Researcher: Which surface of the target, a bacterial molybdopterin synthase catalytic subunit, does this 89-residue minibinder cover?

Target: MTIKICDVAFEPFSEIQTFQNALALNGKFGATSIFIGTMRDFNDGDDVQAMMLEHYDGMTQKQLTKMVTTTKSKWQILDFLIVHRIGEILPNEPIVLVAVWSAHRNEAFEACRYLMEELKANAPFWKLEKLATNQNRWVSKF

Starting binder: SEAIAGLTGDQLEALRQFRAMVRRLALAGPDAPFSDEDRRIIARASRALGRERIYALLDQMRIYASLDNTEEEIDKFADEVEEFVAAHR

Modeller: A patch of helices, strands and loops that includes the target's C-terminal tail. All structures and outcomes here are computed predictions, with no laboratory measurement behind them.

Researcher: Call the best design so far the template. What happens to binding when the binder carries Glu80Phe, in helix 5?

Modeller: The starting design has no reliable placement, so Glu80 has no contacts to report. Predicted binding improves greatly, and this becomes the template. Phe80 rests against target Tyr56 and Trp126, whose rings probably suit an aromatic neighbour better than a carboxylate.

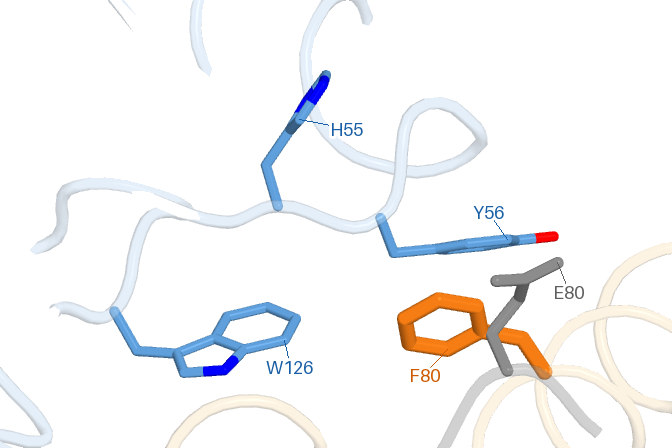
Glu80Phe, with the old side chain gray, the new one orange, and target His55, Tyr56 and Trp126 blue. Dashes in these pictures mark polar contacts in a single prediction; the text goes by what most predictions agree on, which may be fewer bonds.

Researcher: Is Asp68Tyr likely to gain or lose affinity?

Modeller: This loop residue hydrogen-bonds through its backbone to target Lys62. A large loss is predicted, so the template stays. The variant cannot be placed reliably, which obscures the cause; aspartate may support the loop's shape or complement the lysine's charge.

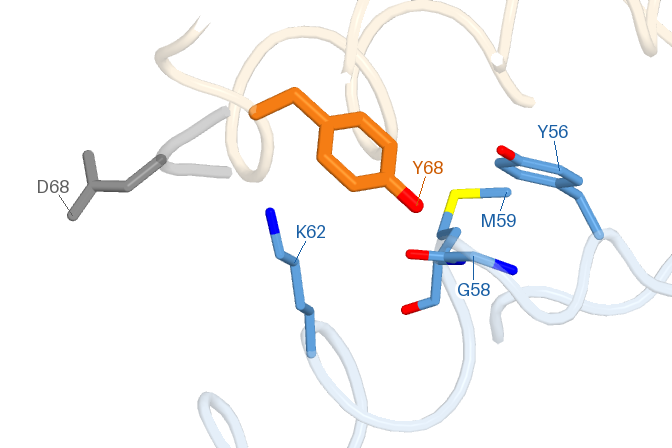
Asp68Tyr laid onto the earlier design's pose, near target Tyr56, Met59 and Lys62.

Researcher: What's the binding outcome of Leu57Thr, in helix 4?

Modeller: Leu57 only grazes target Trp126. The prediction is a large improvement, and the mutation is kept. Thr57 hydrogen-bonds to Trp126, suggesting that a small polar group fits better here. Binder Glu52 also gains contacts with target Arg137 and Trp138, and binder Tyr55 with target Phe142.

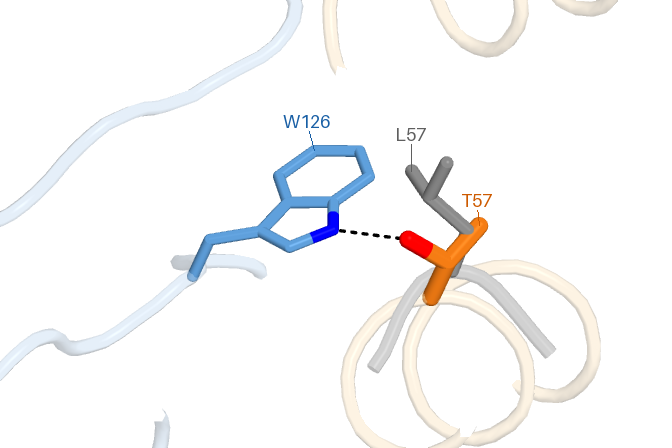
Leu57Thr beside target Trp126.

Researcher: If Ile63Lys were the only difference from the template, would binding remain the same?

Modeller: Ile63, in helix 4, lies against target Met59, Gln63 and Asn122. Binding is predicted to decrease, so isoleucine stays. Lysine hydrogen-bonds to the backbone of target Ala123 but leaves Gln63, while binder Gln60 loses its own bond to Ala123 and its packing against target Met59 and Phe125. The lysine may be displacing a useful neighbour.

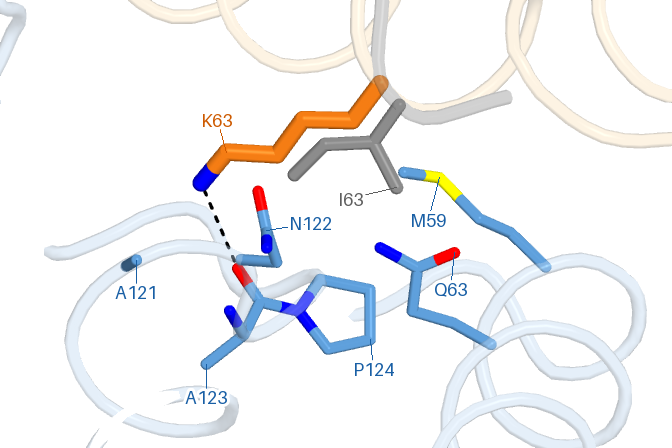
Ile63Lys among target Met59, Gln63, Asn122 and Ala123.

Researcher: What happens with Leu67Val?

Modeller: This loop leucine touches target Met59, Lys62 and Gln63. Predicted binding deteriorates, and the mutation is dropped. Valine trades Met59 for target Lys66, probably because it is too short to reach the greasy methionine.

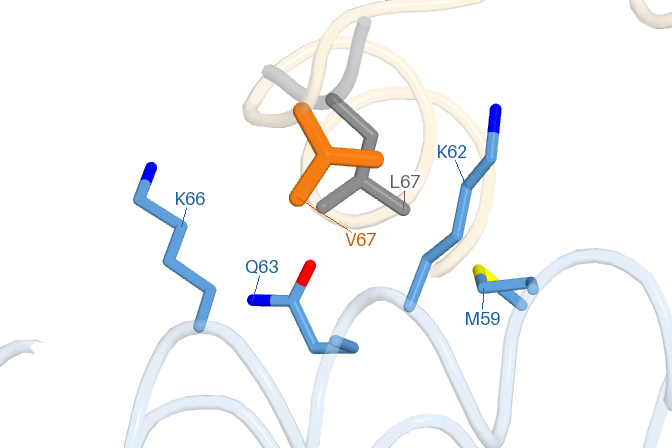
Leu67Val with target Met59, Lys62, Gln63 and Lys66.

Researcher: Assess Ile63Tyr for a gain or loss of affinity.

Modeller: Again the isoleucine starts against target Met59, Gln63 and Asn122. Affinity is expected to fall sharply, so the template stands. Tyrosine touches target Asn122 and Ala123 and hydrogen-bonds to Lys141, but abandons Met59 and Gln63. Binder Gln60 and Ser66 also lose hydrogen bonds to the target. The ring seems too bulky for this site.

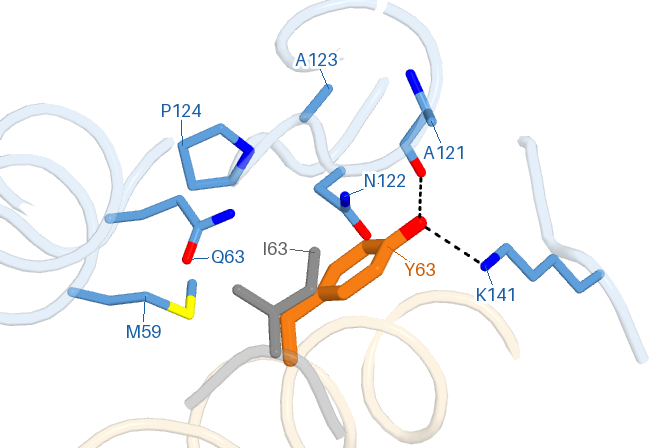
Ile63Tyr with target Met59, Gln63, Asn122, Ala123 and Lys141.

Researcher: What's the outcome of Glu52Asp+Arg53Leu, both in helix 4?

Modeller: Glu52 touches target Arg137 and hydrogen-bonds to the backbone of target Trp138, which binder Arg53 also contacts. An improvement is predicted, and both mutations join the template. Both new residues lie against Trp138, while binder His88 loses a hydrogen bond to target Glu54. Leucine may suit the indole ring better, but this trial cannot credit either mutation alone.

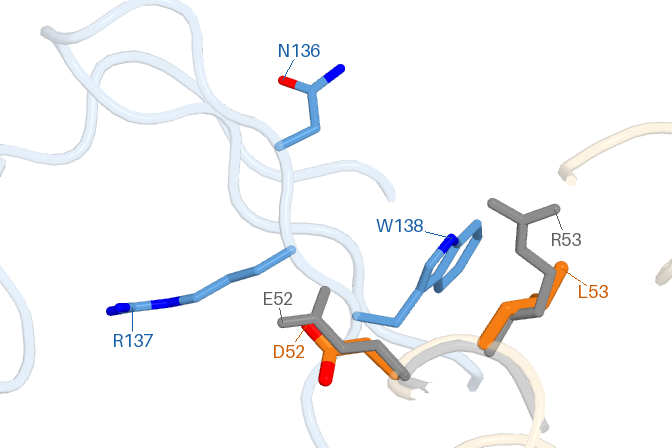
Glu52Asp+Arg53Leu near target Asn136, Arg137 and Trp138.

Researcher: With His88Asn as the only change, would binding remain the same?

Modeller: His88, in helix 5, leans on target Trp138. Yes, predicted binding is about the same, and the template is unchanged. Asparagine keeps that contact, so the histidine ring appears dispensable.

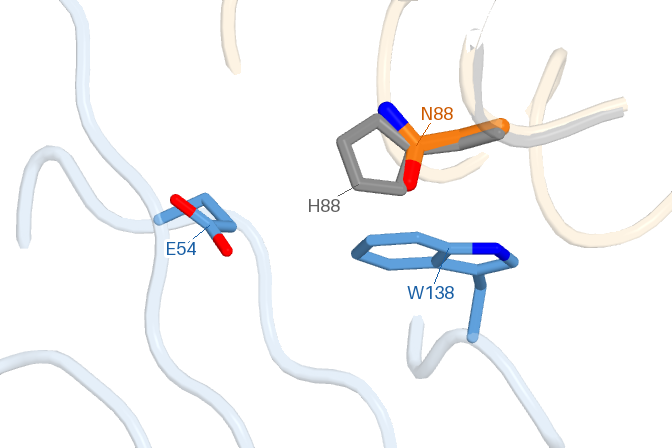
His88Asn beside target Glu54 and Trp138.

Researcher: What happens when the binder carries Lys76Arg+His88Asn?

Modeller: Lys76, also in helix 5, just brushes target Tyr56, and His88 meets target Trp138. Modelled binding stays level, so neither is kept. Both replacements make much the same contacts, and a hydrogen bond gained between binder Ser66 and target Lys66 brings no evident benefit.

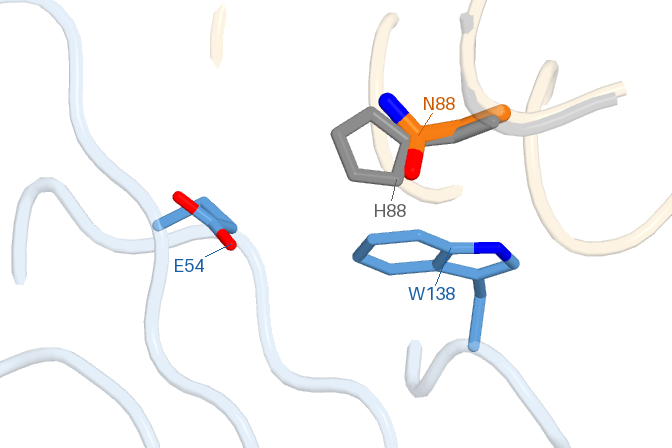
His88Asn, from the paired mutations, near target Glu54 and Trp138.

Researcher: Is Tyr55Leu likely to gain or lose affinity?

Modeller: Tyr55, in helix 4, sits against target Phe142. Likely neither: predicted affinity holds, and tyrosine stays. Leucine also reaches Phe142, suggesting that nonpolar surface is enough.

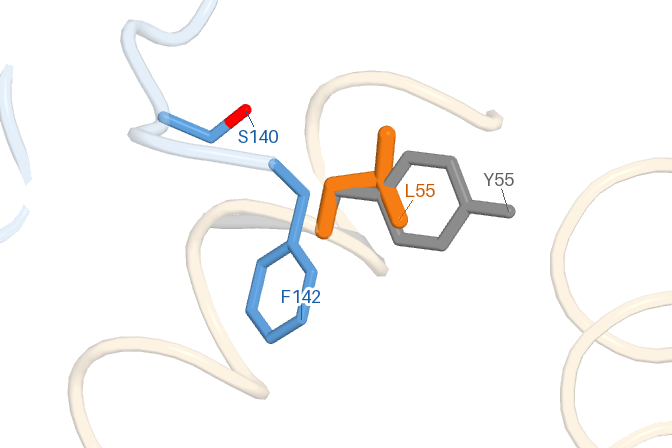
Tyr55Leu near target Ser140 and Phe142.

Researcher: What's the binding outcome of Ile63Val+His88Asp?

Modeller: Ile63 contacts target Met59, Gln63 and Asn122, and His88 contacts target Trp138. No meaningful shift is predicted, and neither is adopted. Valine, branched and nonpolar like isoleucine, keeps the same partners, which may explain the tolerance. Asp88 still touches Trp138 and adds a hydrogen bond to it, while binder Leu67 picks up target Lys66.

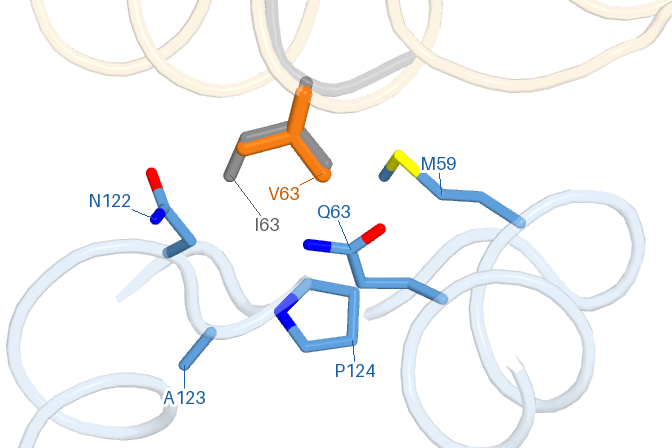
Ile63Val among target Met59, Gln63 and Asn122.

Researcher: If only Leu58Ile+Phe77Asp differed, would binding remain the same?

Modeller: Leu58, in helix 4, touches target Phe142, and Phe77, in helix 5, touches target Tyr56. No, predicted binding drops steeply, and the pair is discarded. Ile58 retains Phe142, but Asp77 leaves Tyr56 for target Met59. Despite some new packing elsewhere, binder Gln60 and Ile63 lose Met59, and Gln60 loses its bond to target Ala123. Putting a charge into nonpolar packing is the likelier cause, though neither mutation is tested alone.

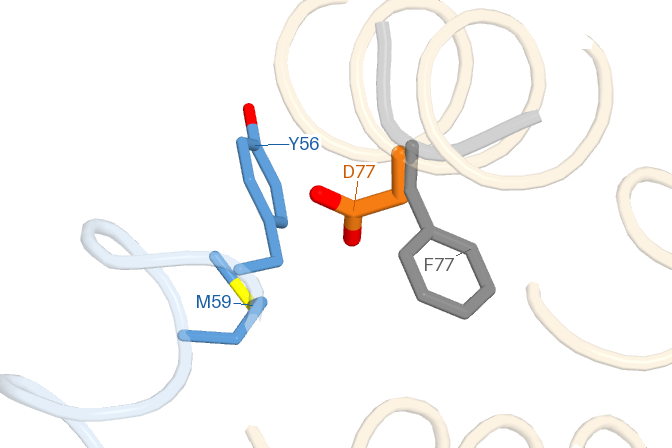
Phe77Asp beside target Tyr56 and Met59.

Researcher: What happens to binding with Thr57Leu+Phe84Leu?

Modeller: Thr57 hydrogen-bonds to target Trp126, while Phe84, in helix 5, spans target Glu54, Trp126 and Trp138. Binding is expected to deteriorate, so the template stays. Both leucines touch only Trp126, and the hydrogen bond is gone. Binder Tyr55 and Leu58 lose target Phe142, and binder Asp59 loses its bond to target Lys141. Undoing the earlier Leu57Thr gain probably contributes, leaving the share of Phe84Leu uncertain.

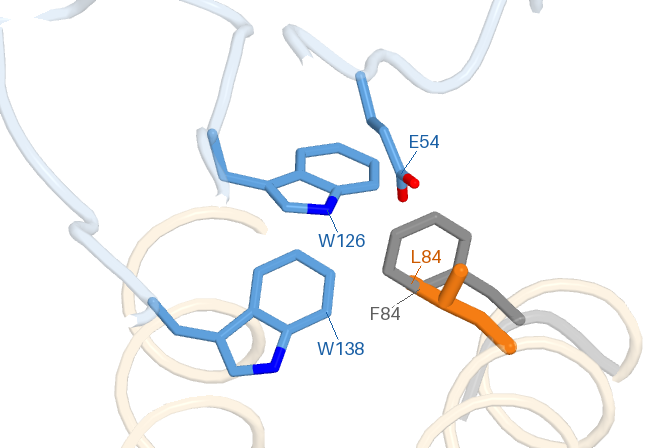
Phe84Leu with target Glu54, Trp126 and Trp138.

Researcher: Would Glu37Arg gain or lose affinity?

Modeller: Glu37, in helix 3, has no consistent contact with the target. Affinity is predicted to hold, and glutamate stays. Arginine finds no stable partner either, presumably why reversing the charge matters so little.

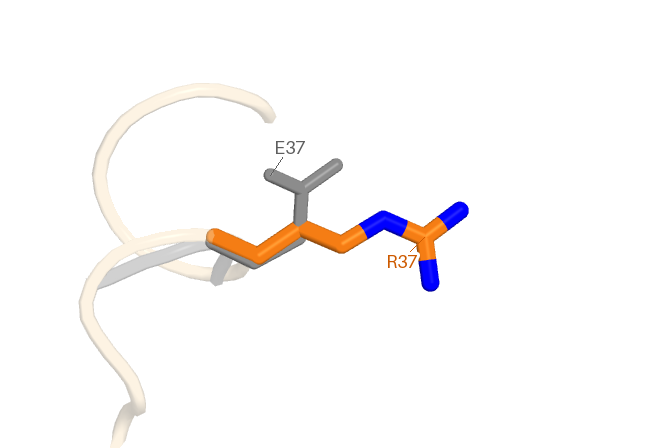
Glu37Arg, with no target residue close enough to draw.

Researcher: What's the outcome of Tyr55Phe?

Modeller: The tyrosine rests on target Phe142. Computed binding shows no meaningful shift, so the template stands. Phenylalanine preserves the contact, implying, as leucine does, that the hydroxyl adds little.

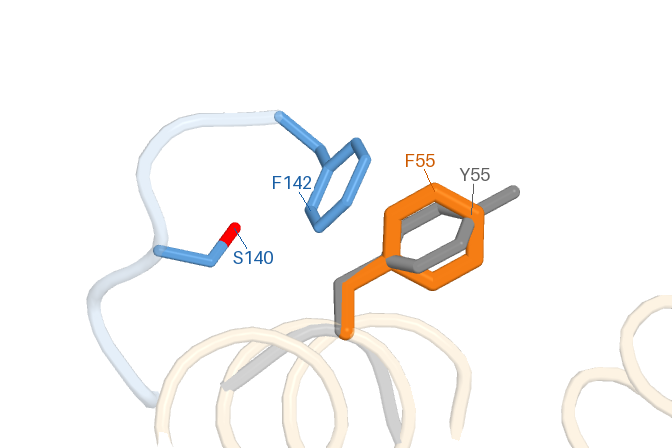
Tyr55Phe near target Ser140 and Phe142.

Researcher: Would binding remain the same with Asp59Gly alone?

Modeller: Asp59, in helix 4, lies along target Ser140, Lys141 and Phe142 and hydrogen-bonds to the Lys141 backbone. Yes, predicted binding is about the same, and aspartate is retained. Glycine merely skims Phe142, so the contacts do not explain this tolerance.

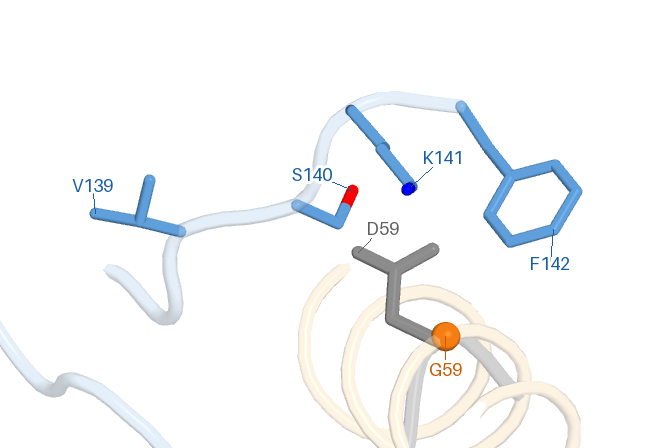
Asp59Gly beside target Ser140, Lys141 and Phe142.

Researcher: Which design is best overall?

Modeller: The one carrying Glu52Asp+Arg53Leu+Leu57Thr+Glu80Phe. It has a confidently modelled interface and is predicted to bind far better than the start.

Its sequence: SEAIAGLTGDQLEALRQFRAMVRRLALAGPDAPFSDEDRRIIARASRALGRDLIYATLDQMRIYASLDNTEEEIDKFADFVEEFVAAHR

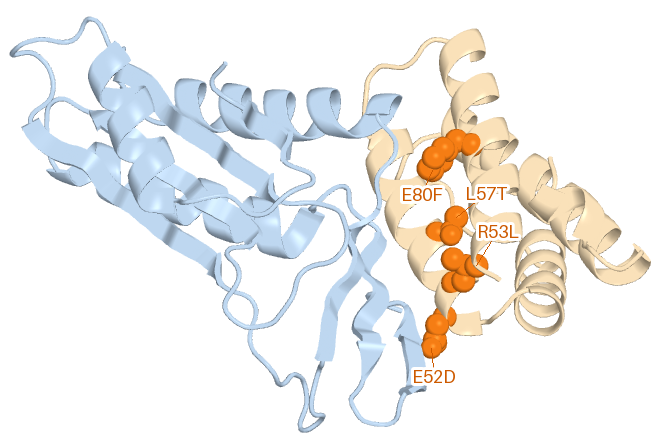
The final complex, with the target pale blue, the binder pale orange and side chains that differ from the start as orange spheres.

Researcher: What does this target want from a binder?

Modeller: The predictions favor covering its aromatic residues. The clearest evidence is for binder Phe80 against target Tyr56 and Trp126, and for the small, polar binder Thr57 hydrogen-bonding to that tryptophan. Paired mutations give less direct support for binder Phe77 on target Tyr56, and for binder Phe84, Asp52 and Leu53 around target Trp138.

Near target Met59, they favor a compact, branched hydrophobic residue at binder position 63 and leucine's reach at 67, with Asp68 kept in the loop and Gln60 free to bond to the target backbone. Binder positions 37, 55, 59, 76 and 88 tolerate the substitutions tried. The predictions argue against lysine or tyrosine at 63, valine at 67, tyrosine at 68, leucine at 57, and an acidic side chain at 80 or, probably, 77.